Substitutions in a minibinder against a MarR family transcriptional regulator

The target, a MarR family regulator from an unclassified Sphingorhabdus: MSLEAEADYAALAAIELQANQQRNIYFSNSQIFGDPAWQLMLEAYIATTENRCVDLSDLESELCRPASVVARLAAILEAEGYLERCRSHKVQHIGAVKLTSNAIAWCEQCLEFKHGKRHGELD

The starting binder, 77 residues long: MKTVKEIALEIYKELVKEFEEEFGEEEAEELLKDMFSEEELKEMNDPKEIKAYIKWMKSLFEEFKEIKKEEKKENEN

This is the structural model for those sequences.
Amino acid sequence: MSLEAEADYAALAAIELQANQQRNIYFSNSQIFGDPAWQLMLEAYIATTENRCVDLSDLESELCRPASVVARLAAILEAEGYLERCRSHKVQHIGAVKLTSNAIAWCEQCLEFKHGKRHGELD
Amino acid sequence: MKTVKEIALEIYKELVKEFEEEFGEEEAEELLKDMFSEEELKEMNDPKEIKAYIKWMKSLFEEFKEIKKEEKKENEN
């Protein structure tokens, strides 16, 4: 086991803490922002890269939370401008959402911060 | 007199009743009551969150109506 591998855990912890702080800055006006909301936004972001909306049923499964909790999160995030509704033609897709353009940009800024070391932008 | 939460609870109950009258109690139970909880609404304290929750519920109700209207048209020759 190398010394470099063991020393990296403290540095990784510092990076995670800084990433959390950066997200709190970008979403400081959010009433509901926290780990479940961020997880929801990440699921919606992944769906964006696949050119699709995310169904509420998929969010229930991925977040491991009841439908009513997911609906509450989605409703508040939409009201705060992070989500918008994808209108559906089938009942099983009712309530599907996608990120707004602003939310996509903010998610990418948070993700870029964490990986900015590869581009020499941190420190 | 009435708080935002009390008004929202009245709207919630009216929307559920309207949905039941149009589509039946079974459909209302499966869609609106499962996805929208009176308990969740009662536990909310921020008027902005309460208003967002009710607005979302209304929007889903209208989306359901649109889907059923479209399904009816597709089933007609």

The site ran from a target helix bearing Arg72, Ala75 and Glu78, across Arg85 on a strand, to a loop spanning Cys86 to Gly95. The binder met it mainly through helix 4. Below, target residues are marked as such, and all others are the binder's. All structures and outcomes here were computed, and no affinity was measured.

The first variant put glutamine in place of Glu40 and lysine in place of Glu63, which had formed salt bridges with target Arg72 and Arg85, respectively. It ranked lower than the start. Gln40 hydrogen-bonded to target Arg72, but both bridges were gone, and a positive lysine probably suited the neighbourhood of target Arg85 less well.

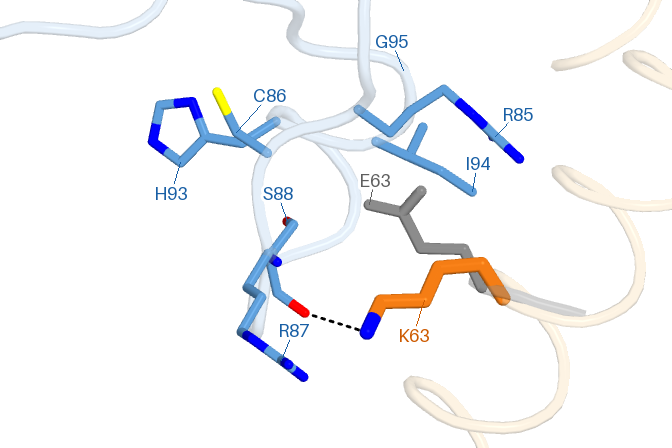
Lysine (orange) in place of Glu63 (gray), with target residues including Arg85, Ser88 and Ile94 in blue. Dashes in these pictures mark polar contacts in a single prediction; the text follows the consensus of the predictions, so the two can differ.

Next came serine in place of Asp34, which had grazed target Ala67 and Ser68, and tyrosine in place of Phe64, which had rested on target Val91 and Ile94. The pair ranked higher and became the running best. Ser34 formed a backbone-to-backbone hydrogen bond with target Ser68, while Tyr64 preserved the aromatic packing. Either substitution could have been responsible.

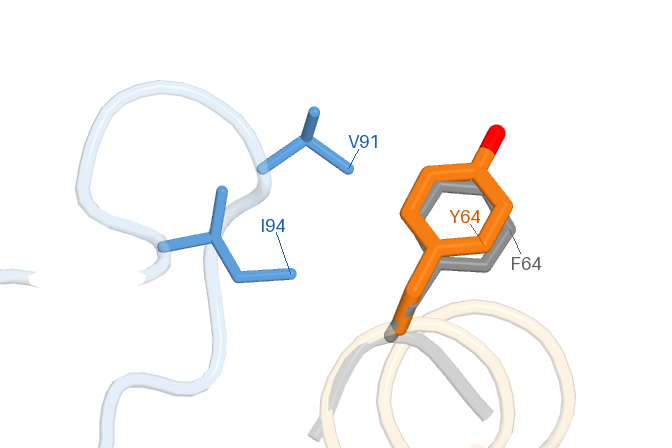
Tyrosine in place of Phe64, beside target Val91 and Ile94.

Tryptophan in place of Ala52, which had skimmed target Ala75 and Ala79, was combined with histidine in place of Glu63, the partner of target Arg85. This variant ranked far lower. It could not be placed reliably on the target, so its contacts were unknown. Crowding by the large ring and loss of the negative charge were both plausible causes.

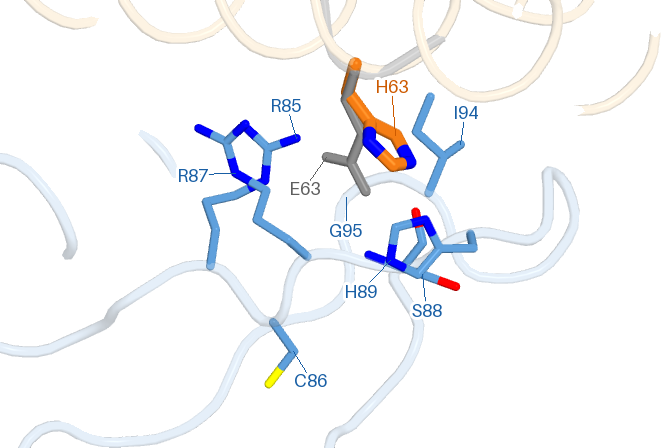
Histidine in place of Glu63, overlaid on the earlier design's pose near target Arg85, Ser88 and Ile94.

Another variant had leucine in place of Phe36, a loop residue without lasting target contact, and methionine in place of Glu63, which had touched target Arg85, Ser88 and Ile94. It was predicted to bind worse. Leu36 reached target Ser68 and Arg72, and Met63 lay against target Arg85 and Ile94. That packing apparently did not repay the loss of the glutamate's salt bridge and hydrogen bond.

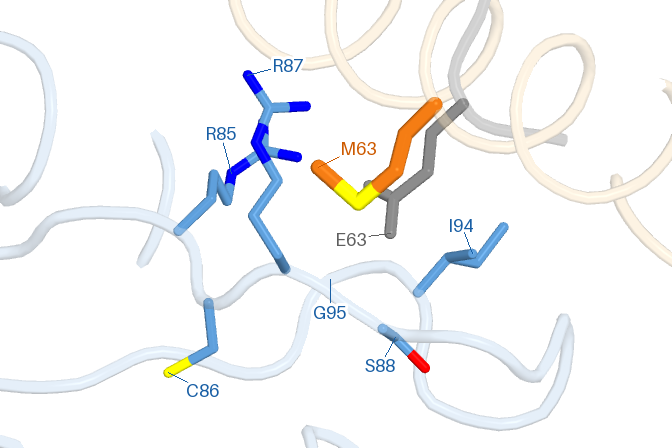
Methionine in place of Glu63, with target Arg85, Ser88 and Ile94.

Serine in place of Glu49 shortened a helix 4 side chain lying against target Ile76. The ranking was about level, and the running best stood. Ser49 touched the same isoleucine, suggesting that this contact needed neither length nor charge.

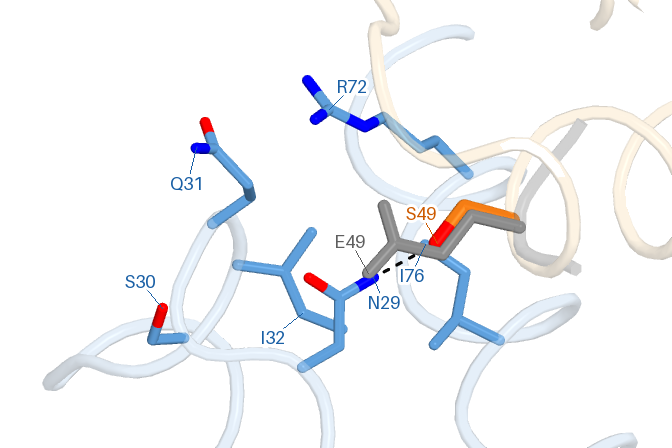
Serine in place of Glu49, near target Ile32, Arg72 and Ile76.

Glutamate in place of Leu31, a helix 2 residue at the fringe of target Ile94, came with leucine in place of Tyr64, which had covered target Val91 and Ile94. Together they were expected to reduce affinity. Leu64 reached only the isoleucine, while Glu31 met the valine. A carboxylate was probably poorer cover than a ring for this nonpolar patch, although neither substitution was tested alone.

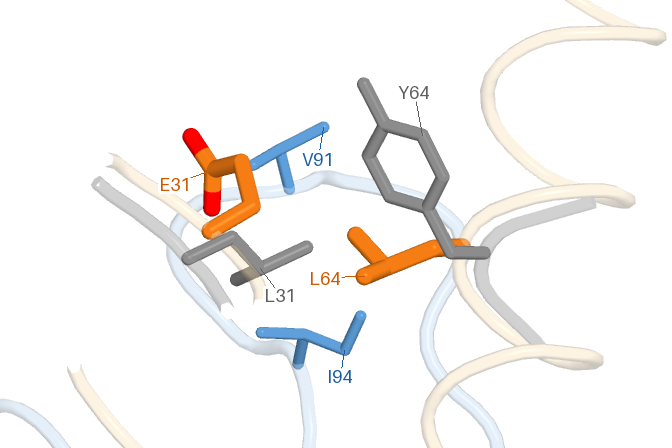
Leucine in place of Tyr64 and glutamate in place of Leu31, with target Val91 and Ile94.

Threonine in place of Ile67 altered a residue nestled against the target loop from Ser88 to Val91. The variant ranked lower. Thr67 retained much of the packing and hydrogen-bonded to the backbone of target Ser88, but that bond was presumably worth less than isoleucine's larger nonpolar surface.

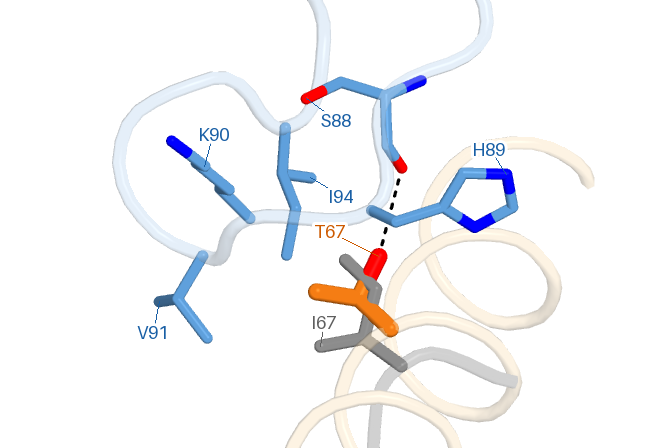
Threonine in place of Ile67, beside target Ser88, His89, Lys90 and Val91.

Methionine in place of Phe36, which had no consistent target contact, was paired with lysine in place of Glu63, which had bridged to target Arg85. Predicted binding was essentially unchanged, and neither was kept. Lys63 touched only target Ile94, while Met36 met target Ser68 and Arg72 and Trp56 shifted toward target Leu56 and Ala71. The new packing may have offset the missing salt bridge.

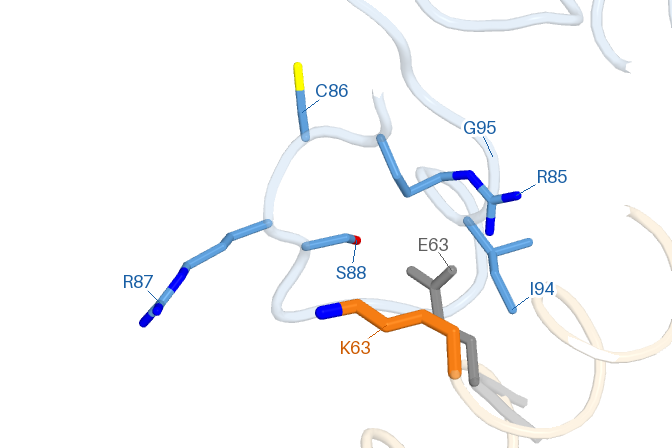
Lysine in place of Glu63, near target Arg85, Ser88 and Ile94.

The next variant put arginine in place of Tyr53, which had leaned on target Arg72, and leucine in place of Ile67, which had lined the target loop. It was predicted to bind worse. Leu67 kept the same partners, whereas Arg53 brought a positive charge close to target Arg72, and Met44 lost contact with that residue. Repulsion seemed the likelier cause, though leucine's different branching could also have mattered.

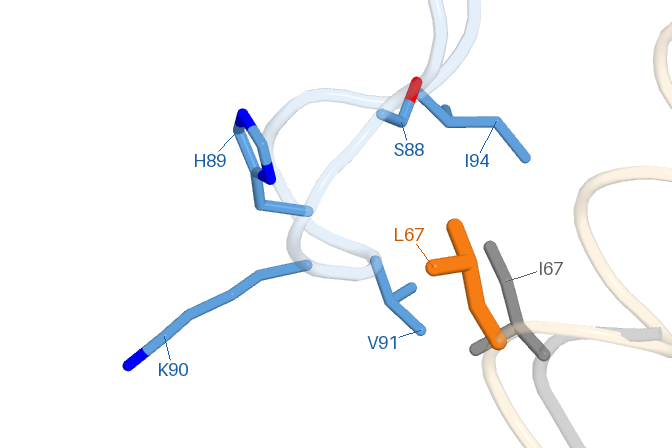
Leucine in place of Ile67, along target Ser88 to Val91.

Arginine in place of Ala52 lengthened a residue that had only brushed target Ala75 and Ala79. This ranked lower. Arg52 settled against target Ala79, Glu70 gained a hydrogen bond to target His89, and Glu49 left target Ile76. The long side chain may have disturbed how helix 4 sat.

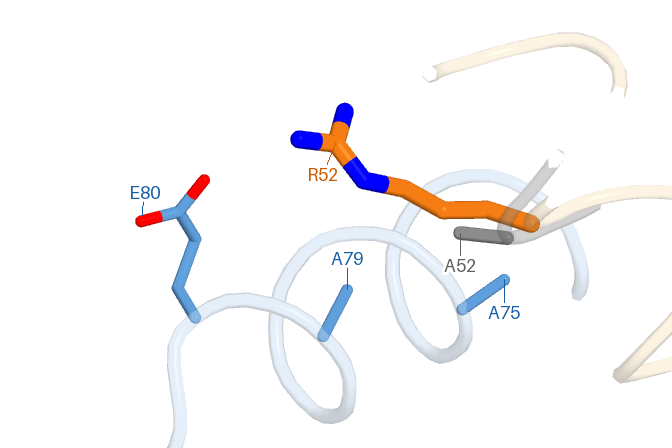
Arginine in place of Ala52, with target Ala75, Ala79 and Glu80.

On helix 2, leucine went in place of Met35, which had touched target Ala71. The substitution was expected to enhance affinity and joined the running best. Leu35 packed against target Leu56, while the binder's Trp56 gained contacts with target Leu56 and Ala71 and a hydrogen bond to target Glu78. The shorter, branched side chain may have let the ring settle more closely.

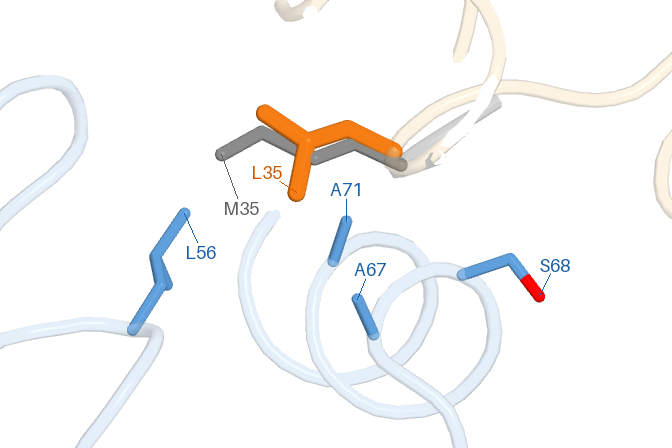
Leucine in place of Met35, among target Leu56, Ala67, Ser68 and Ala71.

Serine in place of Glu40 changed a helix 3 residue that had touched target Ser68 and paired with target Arg72. The ranking hardly moved, so glutamate stayed. Ser40 scarcely reached the arginine, and the Ser34 backbone bond disappeared. This salt bridge apparently added little, as is common when water competes for the charges.

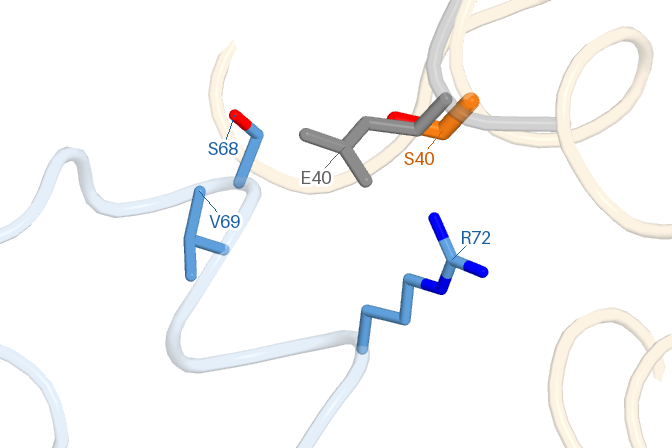
Serine in place of Glu40, near target Ser68, Val69 and Arg72.

Glutamate in place of Trp56 replaced a ring that had spread across target Leu56, Ala71, Ala74, Ala75, Glu78, Arg85 and Gly95. The variant ranked far lower. Glu56 formed a salt bridge with target Arg85, but most of the packing vanished, as did the hydrogen bond from Ser59 to that arginine. Uncovering a nonpolar surface and setting a negative charge beside target Glu78 probably outweighed the new bridge.

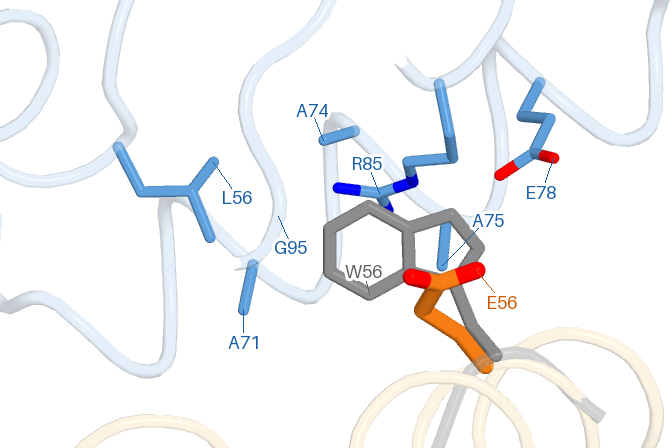
Glutamate in place of Trp56, with target Ala75, Glu78 and Arg85.

Valine in place of Ile67, which had fitted against the target loop, came with tyrosine in place of Lys68, which had just reached target Val91. The pair was predicted to bind worse. Tyr68 and Glu71 packed against target Val91, but Val67 lost target Ser88, and the Ser34 backbone bond was absent. As with threonine, a smaller residue at 67 may have filled the space less well, though the tyrosine's share was unresolved.

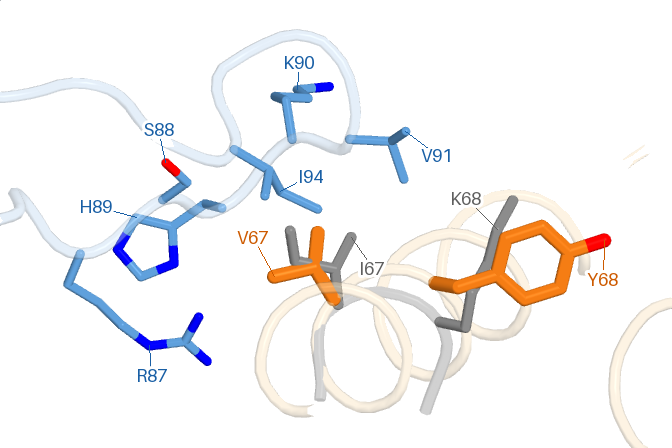
Valine in place of Ile67 and tyrosine in place of Lys68, beside target Ser88, Val91 and Ile94.

Phenylalanine in place of Trp56, which had spanned the target helix and strand, was combined with asparagine in place of Leu60, which had touched target Ile94. This variant ranked lower. Phe56 kept broad packing but no longer contacted target Glu78. Asn60 stayed against target Ile94 and hydrogen-bonded to the backbone of target Gly95. Burying a polar amide there may have cost more than the bond returned.

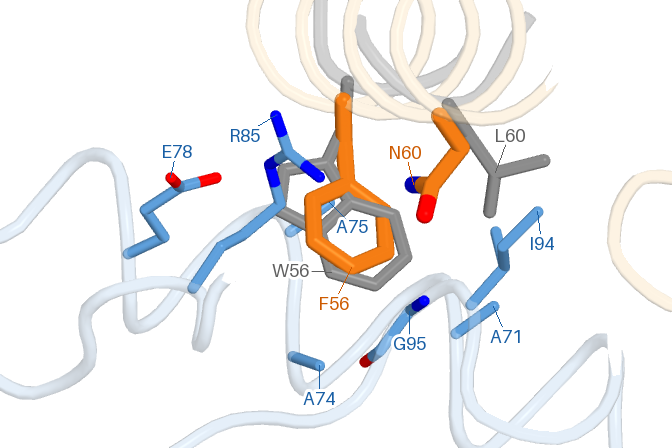
Phenylalanine in place of Trp56 and asparagine in place of Leu60, with target Ala75, Arg85, Ile94 and Gly95.

Aspartate in place of Pro47, which had made no lasting target contact, accompanied phenylalanine in place of Trp56, the ring over the target's alanines. The combination ranked higher and became the running best. Asp47 also lacked a regular partner, Phe56 lay on target Ala74, Ala75, Glu78 and Arg85, and Glu63 gained a hydrogen bond to the backbone of target Gly95. These contacts did not show which substitution helped, but the result cast suspicion on Asn60 in the preceding variant.

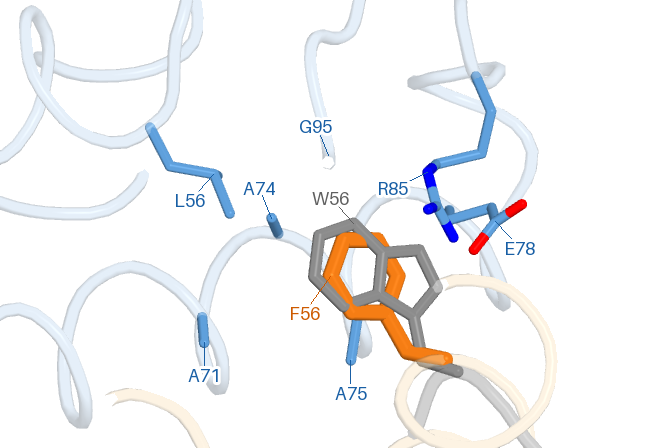
Phenylalanine in place of Trp56, with target Ala74, Ala75, Glu78 and Arg85.

Methionine in place of Lys48, which had no regular target partner, was tried with aspartate in place of Tyr53, which had rested on target Arg72. The variant ranked far lower. No dependable binding arrangement emerged, leaving no contacts to interpret. Since arginine at 53 had also appeared in a lower-ranked variant, the ring may have mattered more than charge.

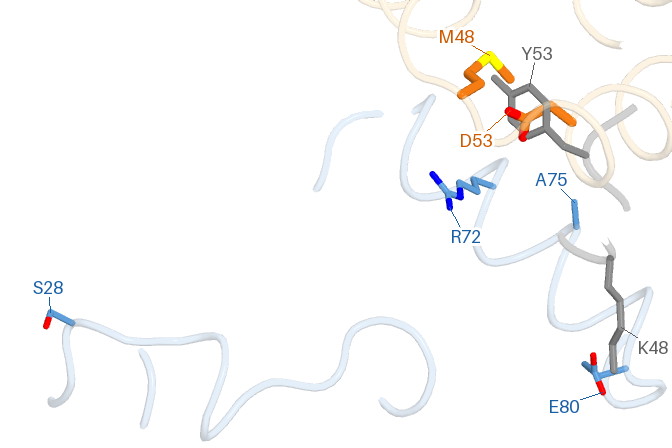
Aspartate in place of Tyr53 and methionine in place of Lys48, with target Arg72, Ala75 and Glu80.

Glutamate in place of Leu35, which had touched target Leu56 and Ala67, came with proline in place of Glu40, the salt-bridge partner of target Arg72. The pair was expected to reduce affinity. Glu35 kept only target Leu56, Pro40 met target Ser68 and Arg72, and Leu31 and Ile67 both lost target Ile94. A charge on a nonpolar surface or a helix strained by proline could each have contributed.

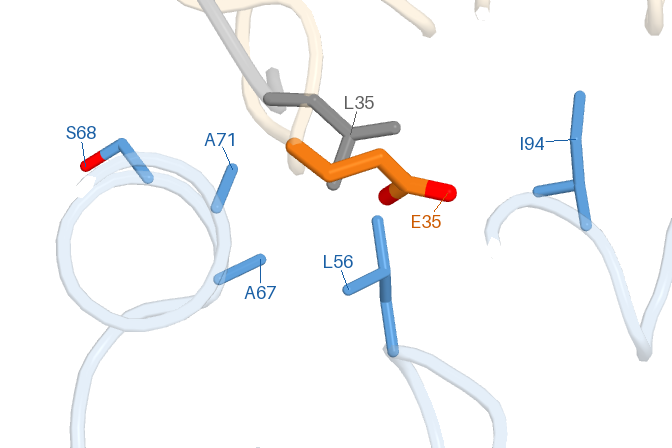
Glutamate in place of Leu35, near target Leu56, Ala67 and Ala71.

The best design overall carried serine in place of Asp34, leucine in place of Met35, aspartate in place of Pro47, phenylalanine in place of Trp56 and tyrosine in place of Phe64. It ranked far higher than the start, and its interface was predicted with confidence.

Its sequence: MKTVKEIALEIYKELVKEFEEEFGEEEAEELLKSLFSEEELKEMNDDKEIKAYIKFMKSLFEEYKEIKKEEKKENEN

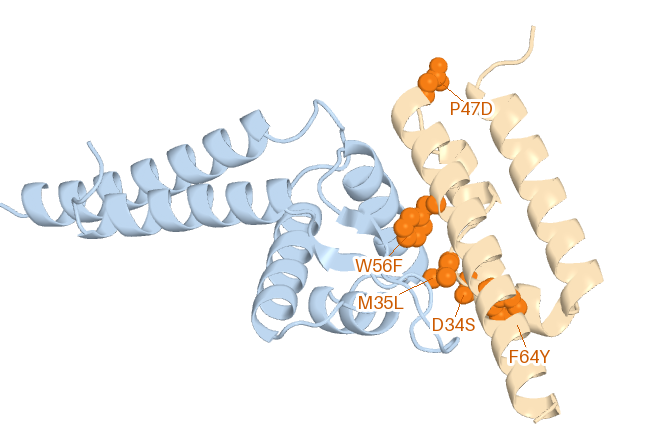
The whole final complex, with the target pale blue, the binder pale orange and side chains that differ from the start as orange spheres.

For this target, the predictions favored a largely nonpolar face on binder helix 4. That meant an aromatic ring at 56 over target Ala74 and Ala75, leucine at 60 and an aromatic at 64 against target Ile94, and isoleucine at 67 along the target loop. They also favored leucine at 35 against target Leu56, a small residue at 52 and, on the evidence of paired substitutions, tyrosine at 53 against target Arg72.

Among the charges, the predictions leaned toward glutamate at 63 facing target Arg85, although one combination tolerated its loss, while the glutamates at 40 and 49 could each give way to serine. They disfavored an acid at 56 beside target Glu78, bulky residues at 52, and polar or charged residues on the nonpolar patches, even where these added a hydrogen bond or salt bridge.